# Designing a minibinder for an Actinomycetes transcriptional regulator

The target is a transcriptional regulator from Actinomycetes.

Target sequence: MSQRNTAITDQVTPPPSAGAPEIPDCPLREVLALIGDKWSAQVLVVLGDGPHRFTELERAIEGISRRMLTLSLRNLERNGLITRTVHPDAPPRVEYATTPLIDEIREPLEALAAWADQNRPAIAAARHAYDNRH

Starting binder: HLSPEERQELKNLGNALTVVRMFKPQAYYKEQLRKGGGKESPELREFQQQFKRETKEAFKAIAQ

In silico complex, binder last:
Amino acid sequence: MSQRNTAITDQVTPPPSAGAPEIPDCPLREVLALIGDKWSAQVLVVLGDGPHRFTELERAIEGISRRMLTLSLRNLERNGLITRTVHPDAPPRVEYATTPLIDEIREPLEALAAWADQNRPAIAAARHAYDNRH
Amino acid sequence: HLSPEERQELKNLGNALTVVRMFKPQAYYKEQLRKGGGKESPELREFQQQFKRETKEAFKAIAQ
């Protein structure tokens, strides 16, 4: 019946459907982990300026190893947040660039942050009132 | 108080916000450069220098 997930308390976790494709229980958590990963986040910041080659990313991100950069790029590509393009130069030139998916998440995240900032006094007041009764 | 996993999840959220916020200044810079015919005004140069400083601070925050 219940699925292991970070859920709002008065919600009943839907049972899994037999024979249906597996659907992640909390895609938001997965997306935030992907974008917010230490190395992946830094890759995305650099790519915000436009396409970059591997060596340019390596130089721009202090302390990243080639192994870590490779893993981060692979994970971001696997999840559709970046593309890898091979240009037929001599030698071939490989560039990484963000996809529209990363732009699409900006507005919801900024709206959430704005809501939190806007409501900070009300939340603090409610917390203070509760703490004074208990 | 917070588990290591919970602490990482909050860190991930903060990093994601940092990432998405850095895209706005670069879009602004590129648009202003285009409007100026590819010529970087002193004001636009100062904007870009400030953005580079903020990018370094963002990297430090993310790296922690």

Every structure and binding outcome here comes from prediction, and none from measurement.

## Q26→E/K30→R

What happens if the binder's first helix trades a glutamine for glutamate and a lysine for arginine?

Result: Predicted affinity holds about level, and the starting design remains the running best. E26 loses the glutamine's hydrogen bond to target D49, rests against target G48 and brings a negative charge near the aspartate. R30 only grazes D49, whose backbone the lysine hydrogen-bonded. The contacts do not explain why these losses are tolerated.

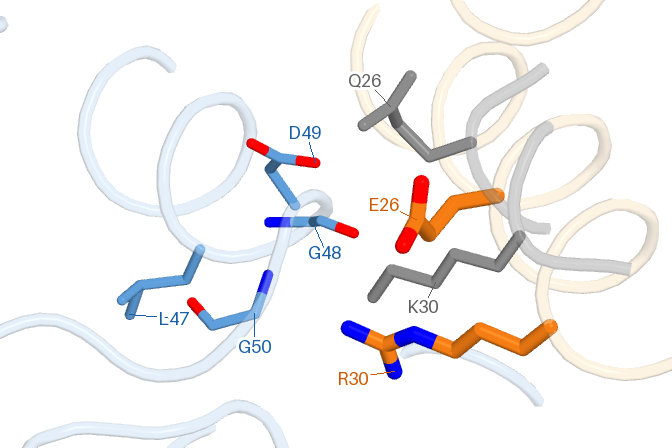
Q26→E/K30→R near target G48 and D49, with old side chains in gray, new ones in orange and target residues in blue. The close-ups each come from a single predicted structure, whose polar contacts are dashed; only those that persist from model to model count as bonds in the text.

## F23→M

How does a flexible methionine compare with an aromatic ring in the first helix?

Result: Predicted binding is stronger, and this mutant becomes the running best. M23 keeps the phenylalanine's contacts with target G48, T98 and I102 but gives up L44. A slimmer nonpolar chain may fit this surface more comfortably than a rigid ring.

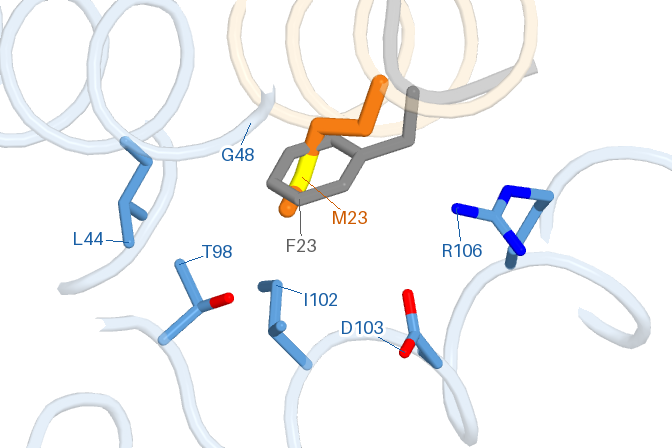
F23→M among target L44, G48, T98 and I102.

## Q26→L

What if the binder's position 26 keeps roughly its size but turns nonpolar?

Result: The calculation disfavors the change, so Q26 stays. Leucine still lies against target G48 and D49 but cannot hydrogen-bond to the aspartate, and binder I62 slips off target K38 and Q42. Since the glutamate mutant lost the same bond without a net cost, the trouble may be a greasy group beside a charged one.

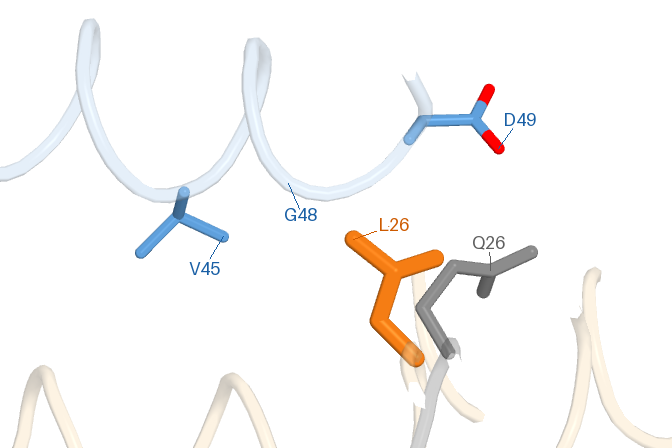
Q26→L beside target V45, G48 and D49.

## M23→D/K30→F

What comes of an acid at position 23 and a ring at position 30 of the first helix?

Result: Predicted affinity falls, and neither change is kept. M23 lay against target G48, T98 and I102, and K30 bonded to the backbone of target D49, but this mutant cannot be placed reliably. Burying a charge beside I102 is a plausible cause, though the two changes cannot be separated.

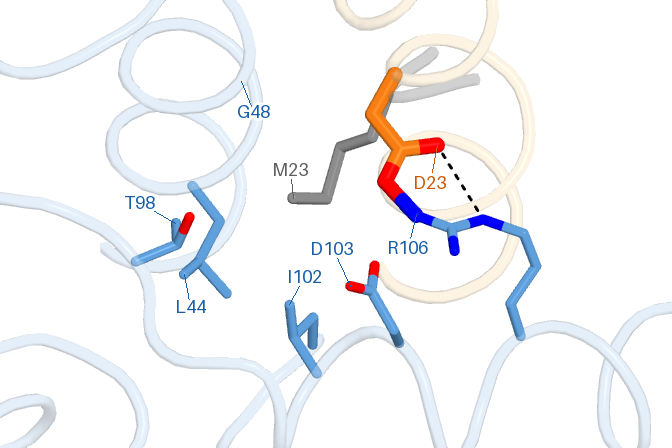
M23→D near target G48, T98 and I102.

## V19→Y/M22→I

How does the middle of the first helix respond to a tyrosine and a branched isoleucine?

Result: The pair is expected to hurt, and the running best stands. V19 nestled among target I35, A41 and L44, while M22 touched target V45. No trustworthy arrangement emerges for the mutant. Tyrosine may be too large for the valine's niche, but isoleucine could share the blame.

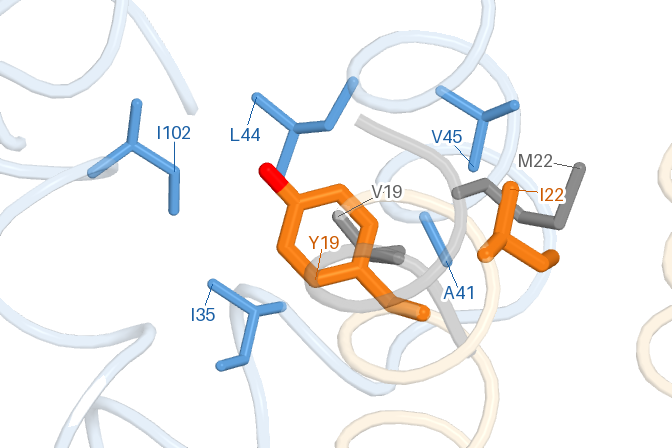
V19→Y/M22→I with target I35, A41, L44 and V45.

## K24→R/F51→K

What follows from an arginine in the first helix together with a lysine in the second?

Result: Predicted affinity rises sharply, and both changes enter the running best. K24 leaned on target R106; R24 stays near that like charge but forms a salt bridge with target E110. K51 pairs with target D49, where F51 had no lasting contact. Binder M22 and K30 lose contacts, so the new charge pairs probably outweigh those losses, although neither change can be credited alone.

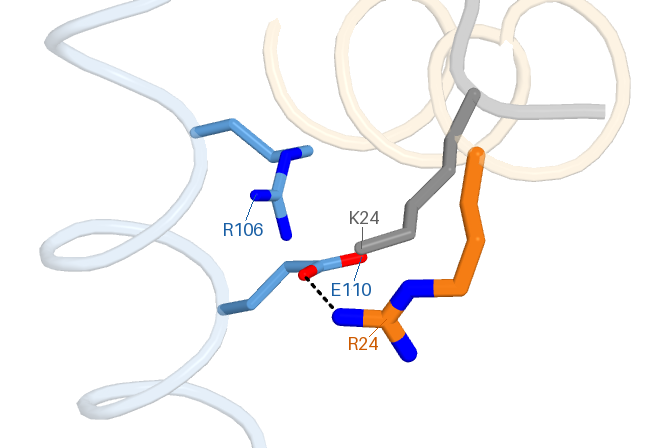
K24→R beside target R106 and E110.

## F47→W

What does a larger aromatic ring do in the second helix?

Result: Predicted binding is much weaker, so F47 is retained. Neither ring touches the target steadily. Elsewhere, binder Q26 and K30 lose the hydrogen bonds they now make to the backbone of target V45 and G48, while binder M22 and M23 gain contacts. Tryptophan may alter how the binder's helices sit together, disturbing the interface indirectly.

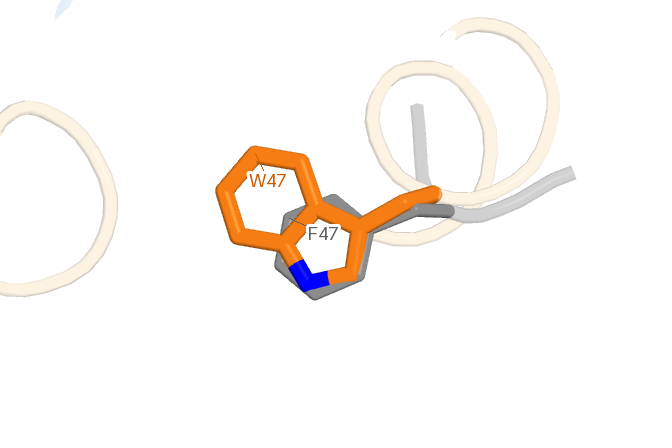
F47→W, with no target residue close enough to be drawn.

## E9→D/L17→A

What happens when two side chains on the first helix are shortened?

Result: The calculation shows no clear preference, and the running best is unchanged. D9 preserves the glutamate's salt bridge with target R29. A17 just brushes target L109, where leucine reached both L109 and A113. This suggests that the acid's length is negotiable and that the leucine's contacts add little.

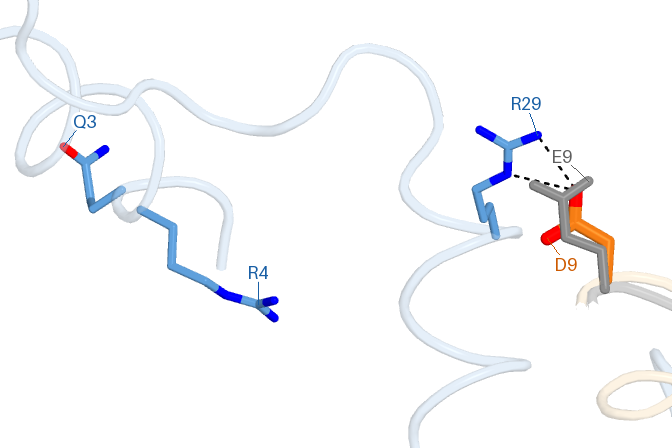
E9→D near target Q3, R4 and R29.

## R34→K/Q48→Y

How does the binder fare with one base swapped for another in the first helix and a tyrosine added to the second?

Result: This mutant is favored by the calculation and takes over as the running best. Unlike Q48, Y48 settles against target D49 and hydrogen-bonds to it, while binder K51 gives up its salt bridge there. Position 34 makes no steady contact before or after. Tyrosine is thus the likelier contributor, though this pair alone cannot establish that.

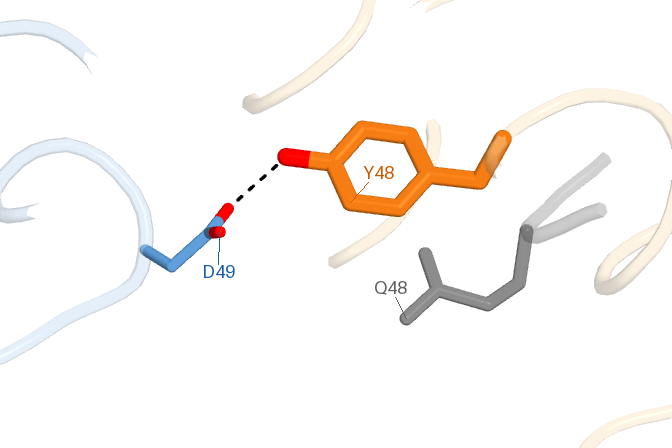
Q48→Y beside target D49.

## F59→L

What if leucine replaces the phenylalanine near the end of the second helix?

Result: Predicted affinity falls steeply, and F59 stays. The ring covered target A41, Q42 and V45; leucine keeps Q42 and V45 but trades A41 for V46. Binder Q26 also loses its bond to the V45 backbone. Both side chains are nonpolar, so the ring's breadth and shape appear to matter.

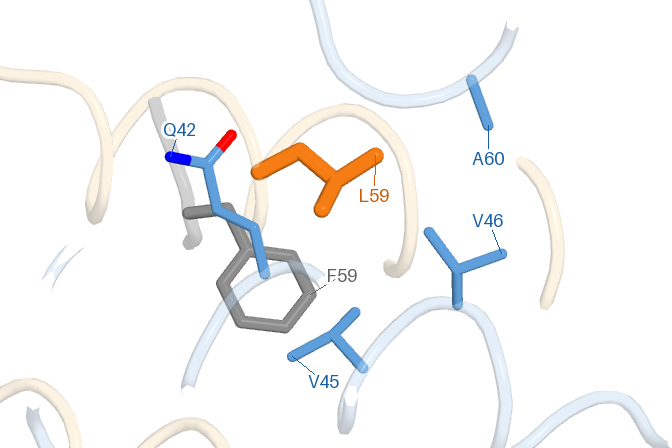
F59→L near target Q42, V45 and V46, with the old binder laid onto the new pose.

## N15→D

What is the effect of turning an amide in the first helix into an acid of the same shape?

Result: The change is strongly disfavored by the calculation and is dropped. D15 still touches target G36, but the asparagine's hydrogen bond to that backbone disappears. An amide can donate a hydrogen to a backbone carbonyl and a carboxylate cannot, which probably accounts for the cost.

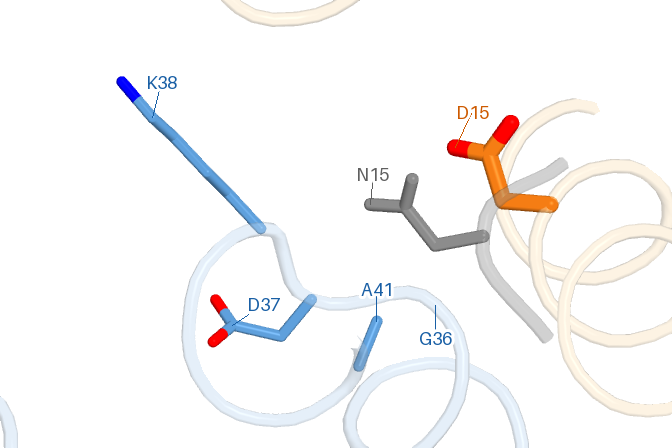
N15→D beside target G36, D37 and K38.

## E9→N/K30→Q

What happens if charges toward opposite ends of the first helix become neutral amides?

Result: Predicted binding is far weaker, so both charges remain. N9 scarcely reaches target R29 and loses the salt bridge, although binder E5 picks one up. Q30 abandons the lysine's bond to the backbone of target G48 and its contact with D49. Binder Y48 loses its hydrogen bond to D49 as well. Either change could be responsible.

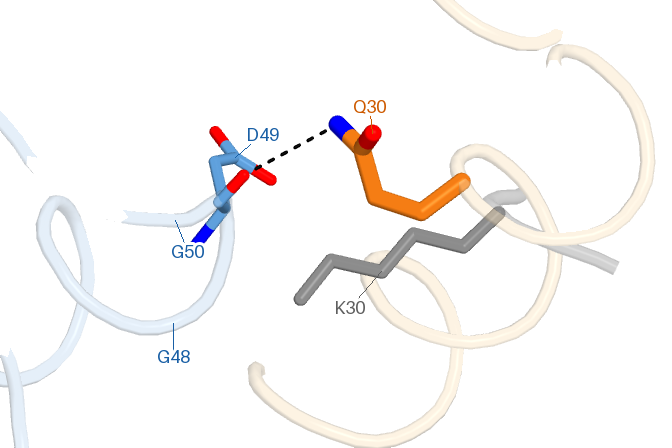
K30→Q near target G48, D49 and G50.

## R24→I/F59→R

What if the first helix gives up an arginine and the second gains one?

Result: These changes are expected to hurt badly, and neither is carried forward. R24 paired with target E110, and F59 covered target A41, Q42 and V45. The mutant's placement is too uncertain to read new contacts. Removing a salt bridge and putting a charge on a largely nonpolar patch could both contribute.

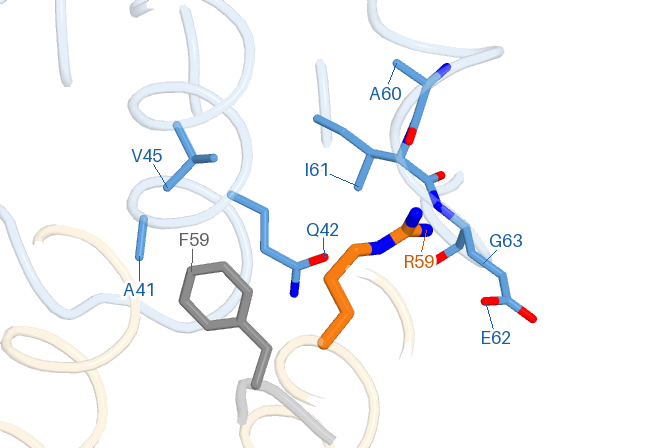
F59→R near target A41, Q42, V45 and E62, with the mutant laid onto the earlier design's pose.

## Q26→F/K56→R

How does a ring at position 26 perform alongside an arginine in the second helix?

Result: There is a large fall in predicted affinity, and the running best holds. F26 lies against target G48 and D49 but forfeits the glutamine's hydrogen bonds to D49 and the V45 backbone. Position 56 merely shifts a glancing contact from target A60 to E62. Given the earlier leucine mutant, lost polarity at 26 is the likelier cause.

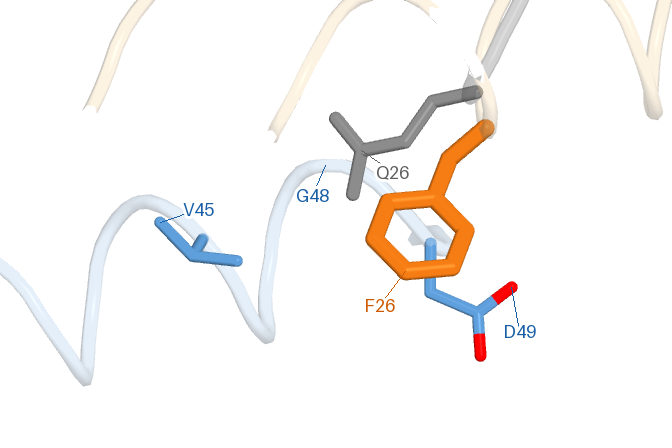
Q26→F beside target V45, G48 and D49.

## V20→I

What difference does one extra carbon make in the middle of the first helix?

Result: The calculation heavily disfavors it, and valine is kept. I20 retains target R106 and L109 and adds I105, but binder N12 comes away from target G36, and binder M23 from R106. The site may already be full, so that added bulk nudges the helix out of place.

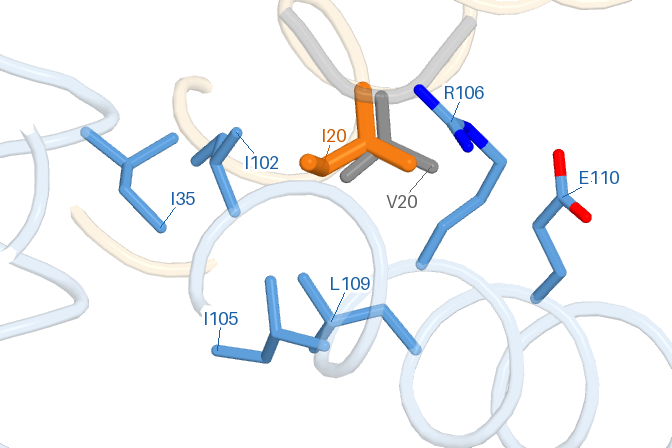
V20→I among target I105, R106 and L109.

## K30→I

What does a branched, nonpolar residue do at the binder's position 30?

Result: Predicted binding weakens greatly, so K30 stays. Isoleucine touches target D49 but cannot make the lysine's bond to the backbone of target G48. A new salt bridge from binder R21 to target D117 does not compensate. A long, positive side chain seems to suit this acidic spot, consistent with the tolerated mutant that carried arginine.

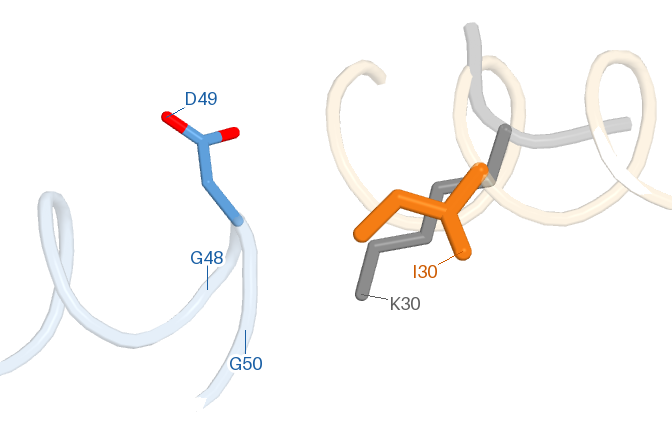
K30→I near target G48, D49 and G50.

## Y48→K/R53→K

What comes of placing two more lysines in the second helix?

Result: Predicted affinity falls a long way, and the pair is set aside. K48 has no steady partner, whereas tyrosine touched and hydrogen-bonded target D49. Binder K51 regains its salt bridge to D49, but binder Q26 loses its bond there. Position 53 makes no lasting contact either way, which points tentatively to the missing tyrosine.

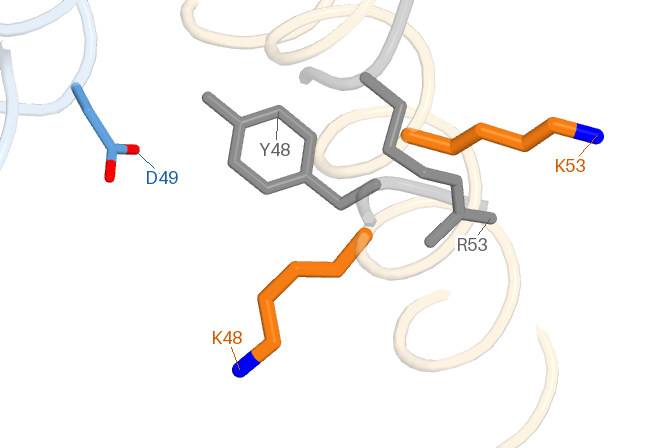
Y48→K/R53→K with target D49.

## M23→F/Y48→F

How does the binder fare with a phenylalanine introduced into each helix?

Result: This mutant is strongly disfavored by the calculation, and the running best stays. F48 still rests on target D49 but lacks the hydroxyl that bonded to it. F23 keeps the methionine's contacts with target I102 and R106 and adds I105, while binder R24 stops leaning on R106. Phenylalanine already trailed methionine at 23, so the hydroxyl may be only part of the explanation.

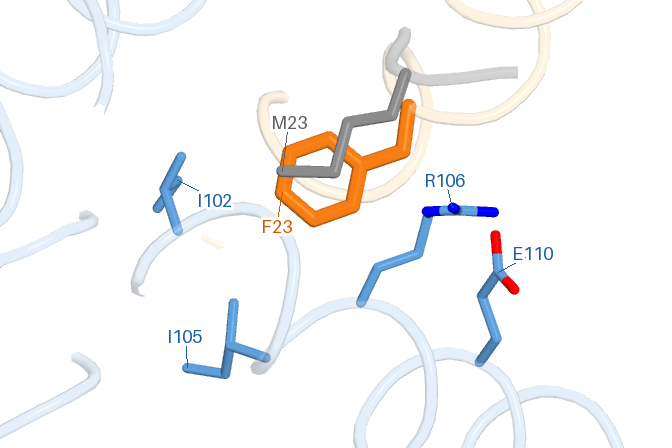
M23→F among target I102, I105 and R106.

## F23→M/K24→R/R34→K/Q48→Y/F51→K

The best design overall carries these five changes. Its predicted binding is far stronger than the starting binder's, and its interface is modelled with confidence.

Final binder: HLSPEERQELKNLGNALTVVRMMRPQAYYKEQLKKGGGKESPELREFYQQKKRETKEAFKAIAQ

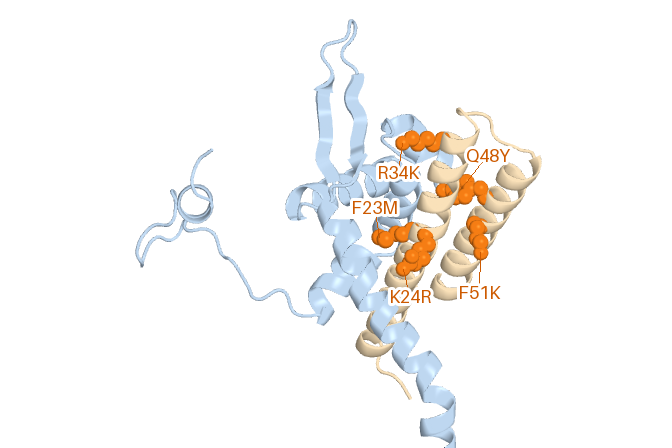
The whole final complex, with the target in pale blue, the binder in pale orange and side chains that differ from the start as orange spheres.

## What does this target want from a binder?

The predictions favor a closely fitted nonpolar center. On the binder, that means small valines at 19 and 20, facing target A41 and V45 and target R106 and L109 respectively, a flexible M23 against target I102, and the broad ring of F59 over target A41, Q42 and V45.

Around that center, they favor specific polar partners. Binder N15 offers a hydrogen-bond donor to the backbone of target G36. A polar Q26, a long, basic K30 and the ring and hydroxyl of Y48 gather around target D49 and the nearby backbone. An acid at binder position 9 meets target R29, and binder R24 meets target E110, though the evidence for positions 9, 19, 24 and 48 comes only from paired changes.

The predictions argue against extra bulk at binder positions 20 and 47, and probably 19; nonpolar residues at 26 or 30; an acid at 15, and probably at 23; and giving up the ring at 59. Here, matching shape and hydrogen bonding is expected to help more than simply adding contact.